# Fitting a minibinder to an IS110 family transposase

This site on an IS110 family transposase from Deinococci posed a mixed chemical problem. Its helices presented many arginines and lysines, interspersed with methionine, leucine and alanine. A binder had to accommodate positive charge while covering nonpolar surface.

Target sequence: MIILGIDPHPTTHTAVALDPRGVVLDSLSVQNDADGLTRLCAWSTRFEPHCWAIEGAGNRYVAPLLALLFARNQSVYHIHPSLTSQYRARRGKKKNDLVDAENVARVLLANPELPPYQPSAQRTQLQELSRTRDKLAQQRKANQMMLEALPTTTSASLSTALQVVLTLLEAALKELEQNMATLVAQVAPTLLTLQGIGVVLAGTVLAEMGDIKRFEDVHHFASYCGAAPVERGSGKNTRWCVNVGGNRQLNRVLHLMALTRLRCDERTKTFVSRKEQEGKTKRAALRALKTHLARELYRTLQASHVGGPIPAPS

Starting binder: MLERFLEIMQRLIDSDGKAELTDDEKKFLFDFLDKEYIEIFGVSASDLYDFDDDDFTSEDLLIVFNAFIH

Structure prediction before any mutation:
Amino acid sequence: MIILGIDPHPTTHTAVALDPRGVVLDSLSVQNDADGLTRLCAWSTRFEPHCWAIEGAGNRYVAPLLALLFARNQSVYHIHPSLTSQYRARRGKKKNDLVDAENVARVLLANPELPPYQPSAQRTQLQELSRTRDKLAQQRKANQMMLEALPTTTSASLSTALQVVLTLLEAALKELEQNMATLVAQVAPTLLTLQGIGVVLAGTVLAEMGDIKRFEDVHHFASYCGAAPVERGSGKNTRWCVNVGGNRQLNRVLHLMALTRLRCDERTKTFVSRKEQEGKTKRAALRALKTHLARELYRTLQASHVGGPIPAPS
Amino acid sequence: MLERFLEIMQRLIDSDGKAELTDDEKKFLFDFLDKEYIEIFGVSASDLYDFDDDDFTSEDLLIVFNAFIH
Repeated sequence: MIILGIDPHPTTHTAVALDPRGVVLDSLSVQNDADGLTRLCAWSTRFEPHCWAIEGAGNRYVAPLLALLFARNQSVYHIHPSLTSQYRARRGKKKNDLVDAENVARVLLANPELPPYQPSAQRTQLQELSRTRDKLAQQRKANQMMLEALPTTTSASLSTALQVVLTLLEAALKELEQNMATLVAQVAPTLLTLQGIGVVLAGTVLAEMGDIKRFEDVHHFASYCGAAPVERGSGKNTRWCVNVGGNRQLNRVLHLMALTRLRCDERTKTFVSRKEQEGKTKRAALRALKTHLARELYRTLQASHVGGPIPAPS
Repeated sequence: MLERFLEIMQRLIDSDGKAELTDDEKKFLFDFLDKEYIEIFGVSASDLYDFDDDDFTSEDLLIVFNAFIH
């Protein structure tokens, strides 16, 4: 992964391309205007695959660049100025924008666990897209069932009218899912590596979860998803109860993950069979499965957001 | 039977799962969906989406229905 380090200023942006070995490949300076940002994006296509490291990405004068990069599905990392101060140029008595841009790239190279930039606007967009997508998909399914239930004597004109509605719902759903795919790729593409998590479910996770750091540990996350035992009874045995205070949408994600893995993953089938052979009911085995899925989801979110050993660029 | 299912299910879709259903309506929807779960997925909906002591809600039924839309 080539890193494009940006030292932004109100009037100009300076970029340095750094390869994975730390070799500077090229540099560019552009005006902070539409023509300059277009030239910067064109220049970046020479370094594939790449990601962007931007110092102070939250500054208002960086917003036009961020808008362009997110529109092009680019991976962006915010580099805090305190981190670059450790790389301060010794000879740069002149304000040396090239050295500063190189240092921004080197901070990301040295800290691959840094999470991608996640502006709150993207979460809000995912919430709106997720809610709307689900509503239309529910309607599509109900309309499909209605069409299938029509008597064979139903007129062709009636059947055609229902087919037109289904076609429009399918087109709208495809558009919504494409928009969700764009945002998921920007925010946490590593979610898509989980078997049973596609764009729609990944978008739901990002829309509903917020910051992974809000959870003290994996157990608190699993409880929030409704996939942890709630302590009841004598206290010697943890009893499995539905957590009514949990997030229903995250519970739905685990539910759908489980359905996919039960059909498609031999390790999951073996896990469930082994629990049943140990004397557990099917229900208890499936609860244990959902707890494992919650832990896997938590670890993936933690690695992509806070830093684990390997953030997965897509 | 399917017409009744679709009439009730449409009320859940329109209300985002918040429609108040009678106990008979909830049982009817659940029994219909559970047959589809067993037939298509090989597991009971109640075994996978754990209802609290038969005290399930309209929102629970919409979530169970959502297995067929993803």

All structures and binding outcomes here were computer predictions, with nothing measured. Residues numbered up to 70 below belong to the binder, and higher numbers to the target. The starting binder served as the first lead.

## The end of helix 4

For histidine in place of Ile69, the predicted outcome was a large loss of affinity. Near the end of binder helix 4, isoleucine had rested against target Ala137 and Gln138, its backbone hydrogen-bonded to Arg133. The variant could not be placed reliably, perhaps because a polar ring fitted poorly against that helix.

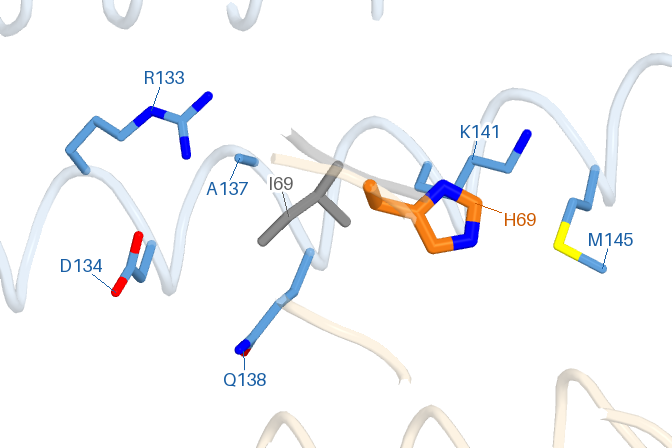
Histidine in place of Ile69 near target Ala137 and Gln138, overlaid on the earlier pose, with the old side chain gray, the new one orange and target residues blue. The close-ups each come from a single predicted structure, whose polar contacts are dashed; some don't hold up in repeat predictions, and the text doesn't count them.

## The middle helices and the following loop

Put simply, methionine in place of Glu36 and phenylalanine in place of Tyr49 made the binder stick more tightly in the model. In helix 2, Glu36 had lacked a steady contact, whereas methionine reached target Met145, a plausible nonpolar match, although Phe32 lost touch with it. In helix 3, Phe49 kept tyrosine's contact with His255 but gave up the hydrogen bond to Arg248. Neither swap could be credited alone, and the pair became the current lead.

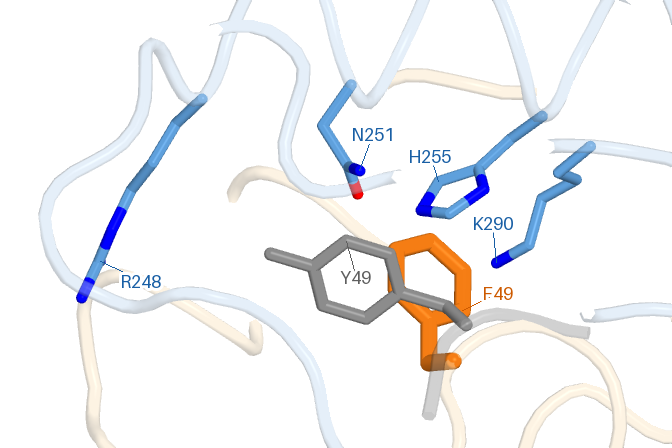
Phenylalanine in place of Tyr49, with target Arg248 and His255.

Introduced into this lead, glutamine in place of Phe51 was a predicted improvement for binding. The loop phenylalanine had only grazed target Arg283, while glutamine hydrogen-bonded to Arg248, suggesting that a polar group suited these charged surroundings. Phe32 also regained Met145, and Ser46 lost a recently formed backbone bond to Arg283. This design became the current lead.

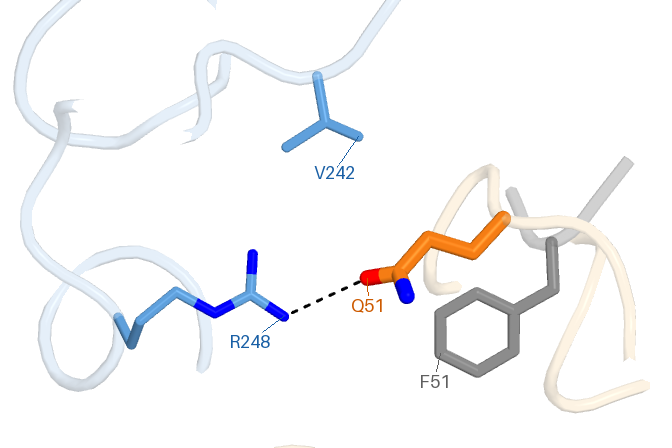
Glutamine in place of Phe51, with target Val242 and Arg248.

## Around target Gln138

For serine in place of Asn66 with alanine in place of Ile69, the calculation gave a steep drop in affinity. Asn66 had hydrogen-bonded to target Gln138 and touched Arg252, while Ile69 lay against Asp134, Ala137 and Gln138. Both swaps shortened helix 4 side chains, and no dependable complex emerged. Either could have been responsible.

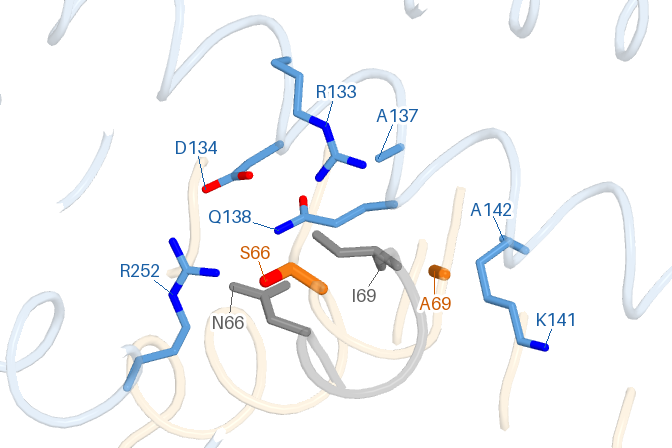
Serine at 66 and alanine at 69, overlaid on the earlier pose near target Ala137, Gln138 and Arg252.

Phenylalanine in place of both Leu6 and Leu62 made the modelled binder hold far less tightly. Leu6, in helix 1, had nestled against target Ala142 and Met146, and Leu62, in helix 4, against Gln138. The binding arrangement became uncertain, possibly because one or both rings were too bulky.

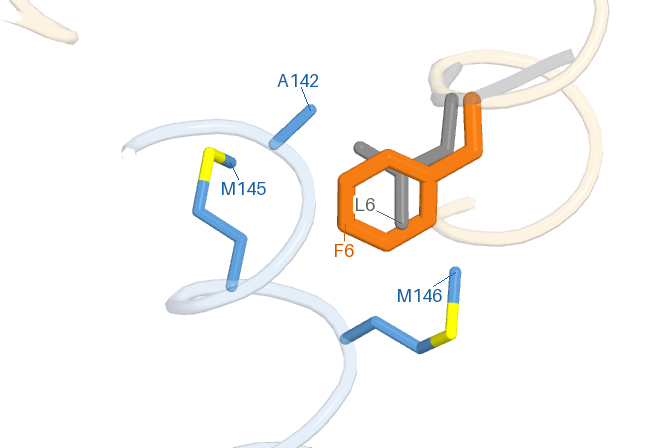
Phenylalanine in place of Leu6, overlaid on the earlier pose near target Ala142, Met145 and Met146.

On its own, asparagine in place of Leu62 was a major setback for predicted binding. Leucine's contact with target Gln138 gave way to an unresolved complex. Together with the phenylalanine design, this suggested a need for leucine's shape and nonpolar character, even beside a polar partner.

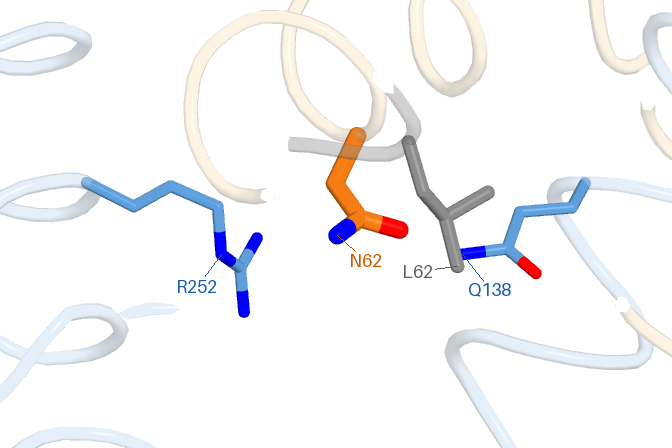
Asparagine in place of Leu62, overlaid on the earlier pose near target Gln138 and Arg252.

## Beside target Arg248 and Arg252

For isoleucine in place of Gln51, leucine in place of Ile63 and serine in place of Ala67, the predicted result was much lower affinity. Position 51 traded its hydrogen bond to target Arg248 for a backbone bond to Arg283. In helix 4, Leu63 kept Arg252 but lost Arg248, and Ser67 settled against Leu256, which alanine had only brushed. Setting a hydroxyl against leucine may have been costly, but the contacts did not explain so large a fall.

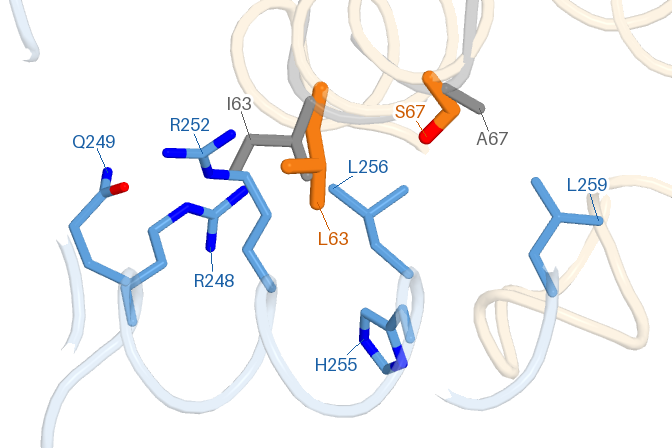
Leucine at 63 and serine at 67, with target Arg248, Arg252 and Leu256.

## Helix 1 and the contacts farther along the chain

In short, methionine in place of both Phe5 and Ile13, with lysine in place of Asp50, was expected to loosen binding greatly. In helix 1, Phe5 had covered target Met145 and Ile13 had met Gln138. Loop residue Asp50 had formed salt bridges with Arg283 and Arg287. The model found no trustworthy arrangement, and charge repulsion was a likely contributor, though it was not isolated.

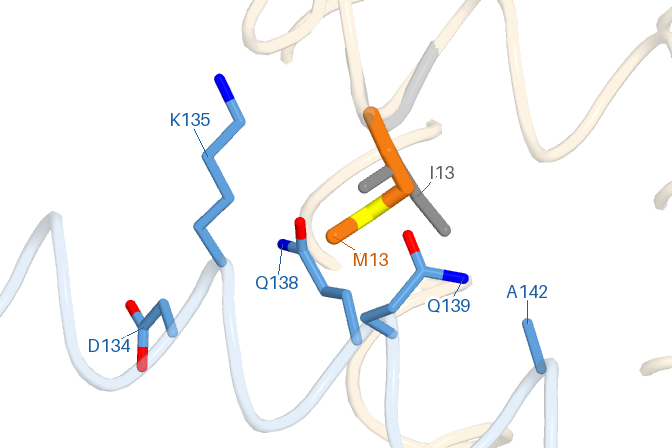
Methionine in place of Ile13, overlaid on the earlier pose near target Lys135 and Gln138.

Added to the lead, lysine in place of Leu6 and serine in place of Phe41 were a severe blow to computed binding. Leu6 had contacted target Ala142 and Met146, and Phe41, in helix 2, had leaned on Leu259. The complex became ill defined, plausibly because polar groups now faced these greasy patches.

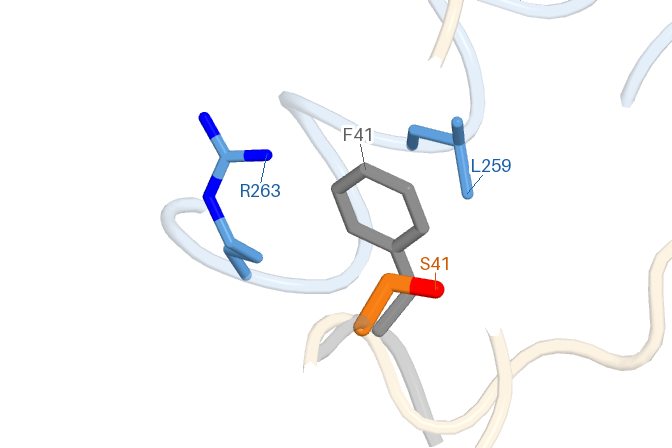
Serine in place of Phe41, overlaid on the earlier pose near target Leu259 and Arg263.

## The bridge from Gln138 to Arg252

For serine in place of Asn66 alone, the prediction was a large loss of affinity. Asparagine had spanned target Gln138 and Arg252, and serine, probably too short to do so, left no credible pose. This swap was therefore enough to account for the earlier result with alanine at 69.

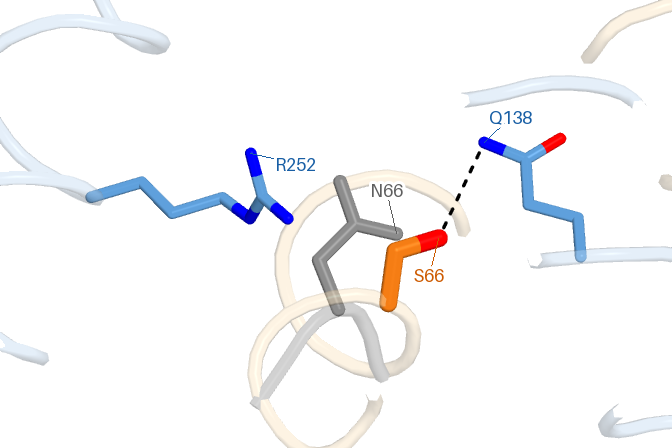
Serine in place of Asn66, with target Gln138 and Arg252.

## The His255 and Leu259 patch

Put plainly, serine in place of Phe41, aspartate in place of Leu48 and methionine in place of Ala67 made the binder stick far less tightly in the model. Phe41 and helix 3's Leu48 had shared target Leu259, which Ala67 skimmed. Leu48 also touched His255 and bonded to Lys290 through its backbone. Stripping away nonpolar cover may explain why no convincing complex remained.

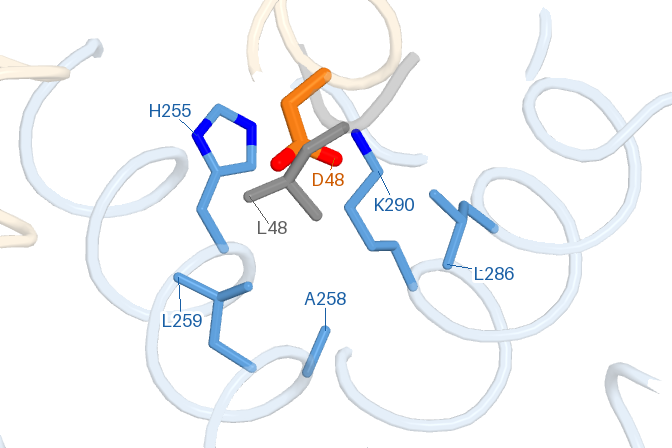
Aspartate in place of Leu48, overlaid on the earlier pose near target His255, Leu259 and Lys290.

Introduced singly, glutamine in place of Leu48 was a serious setback for predicted binding. Its placement against target His255 and Leu259 could no longer be trusted. Since even an uncharged polar residue fared badly, this position appeared to need a hydrophobic side chain.

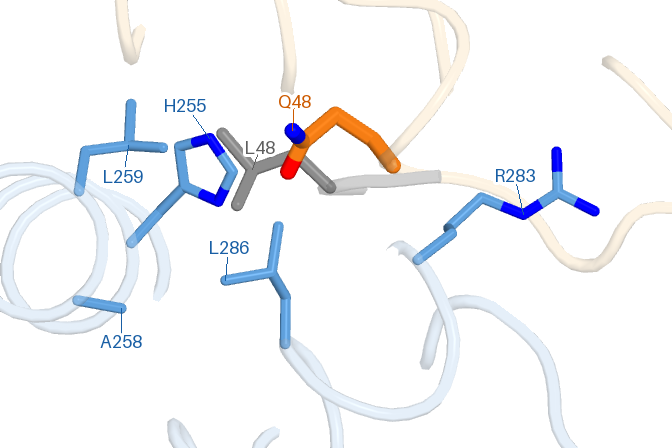
Glutamine in place of Leu48, with target His255, Leu259 and Leu286.

For leucine in place of both Phe41 and Phe49, computed affinity fell sharply. The rings had lain against target Leu259 and His255, respectively, and without them the pose was unreliable. Leucine preserved hydrophobicity, so at least one position probably needed the reach or flat face of a ring.

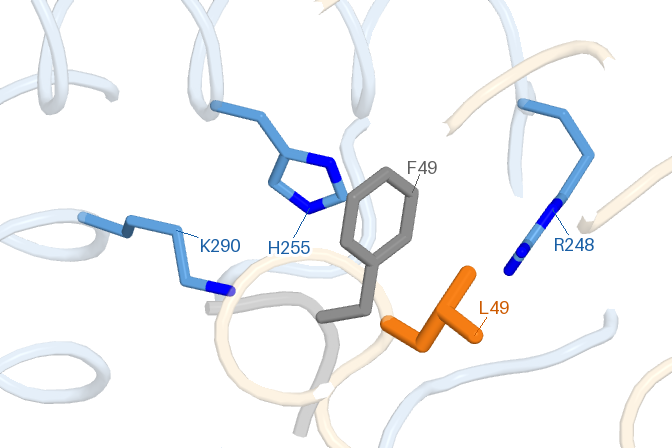
Leucine in place of Phe49, overlaid on the earlier pose near target His255 and Lys290.

## Helices 1 and 4 at the target surface

Simply put, threonine in place of Ile13 was predicted to weaken the binder's grip greatly. Isoleucine had pressed against target Gln138, and the variant found no settled position. Threonine is similarly branched but smaller and polar, suggesting that nonpolar bulk mattered here.

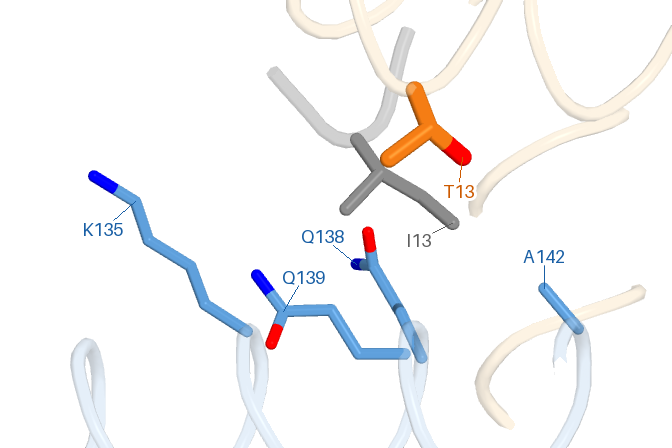
Threonine in place of Ile13, with target Lys135, Gln138 and Gln139.

Introduced together, methionine in place of Ile63, isoleucine in place of Ala67 and alanine in place of Ile69 improved predicted binding. Met63 kept target Arg248 but released Arg252, and Ile67 made a firmer nonpolar contact with Leu256. Ala69 retained Ala137, Gln138 and a backbone bond to Arg140, lost Arg133 and Asp134, and added Lys141.

Elsewhere, Glu59 gained a salt bridge to Arg248 as Gln51 lost its bond there. Phe65 reached Ala142 and Asn66 drew against Gln138, while Leu2 and Phe32 left Met145. Better coverage of Leu256 was a plausible benefit, though no swap was isolated. All three were carried into the current lead.

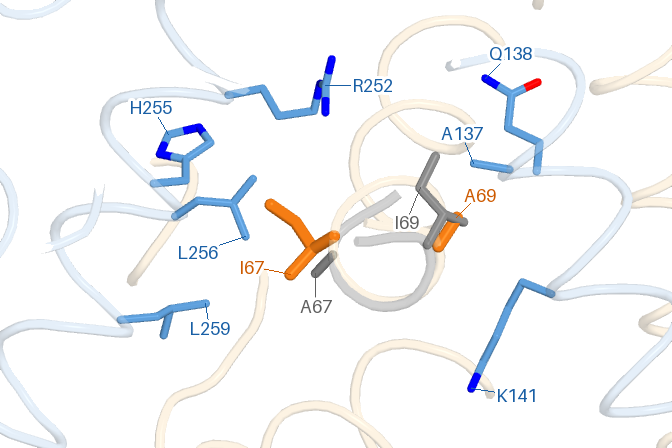
Isoleucine at 67 and alanine at 69, with target Ala137, Lys141 and Leu256.

## Positions 9 and 55

For isoleucine in place of Met9 and glutamate in place of Asp55, predicted affinity was essentially unchanged. Neither the helix 1 position nor the loop position held a steady target contact before or after, which probably explained the tolerance. The current lead was kept.

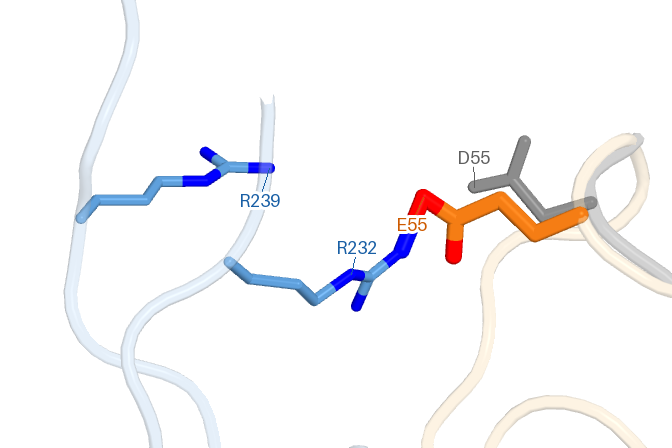
Glutamate in place of Asp55, with target Arg232 and Arg239.

## The whole interface

The best design carried Met36, Phe49, Gln51, Met63, Ile67 and Ala69. It was predicted to bind far better than the start, with a confidently modelled interface.

Final binder: MLERFLEIMQRLIDSDGKAELTDDEKKFLFDFLDKMYIEIFGVSASDLFDQDDDDFTSEDLLMVFNIFAH

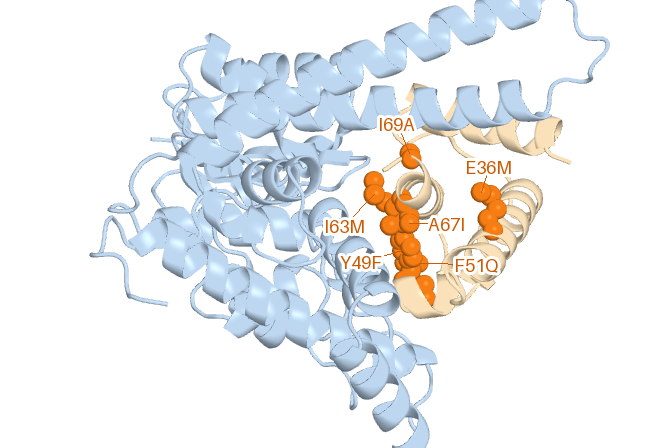
The final complex, with the target pale blue, the binder pale orange and side chains that differ from the start as orange spheres.

The predictions favored nonpolar cover within a charged site. Single swaps gave the clearest support for Ile13 and Leu62 near target Gln138, Leu48 against His255 and Leu259, Asn66 as a hydrogen-bonding partner for Gln138, and glutamine over phenylalanine at 51.

Combined swaps supported, less directly, Leu6 and Met36 at the target's methionine patch, aromatic rings at 41 and 49, and methionine, isoleucine and alanine at 63, 67 and 69. Acidic Asp47, Asp50, Asp52, Glu59 and Asp60 paired with target arginines in the final model. The predictions argued against polar residues at 13, 48 or 62, serine at 66 and histidine at 69, and more tentatively against positive charge at 50.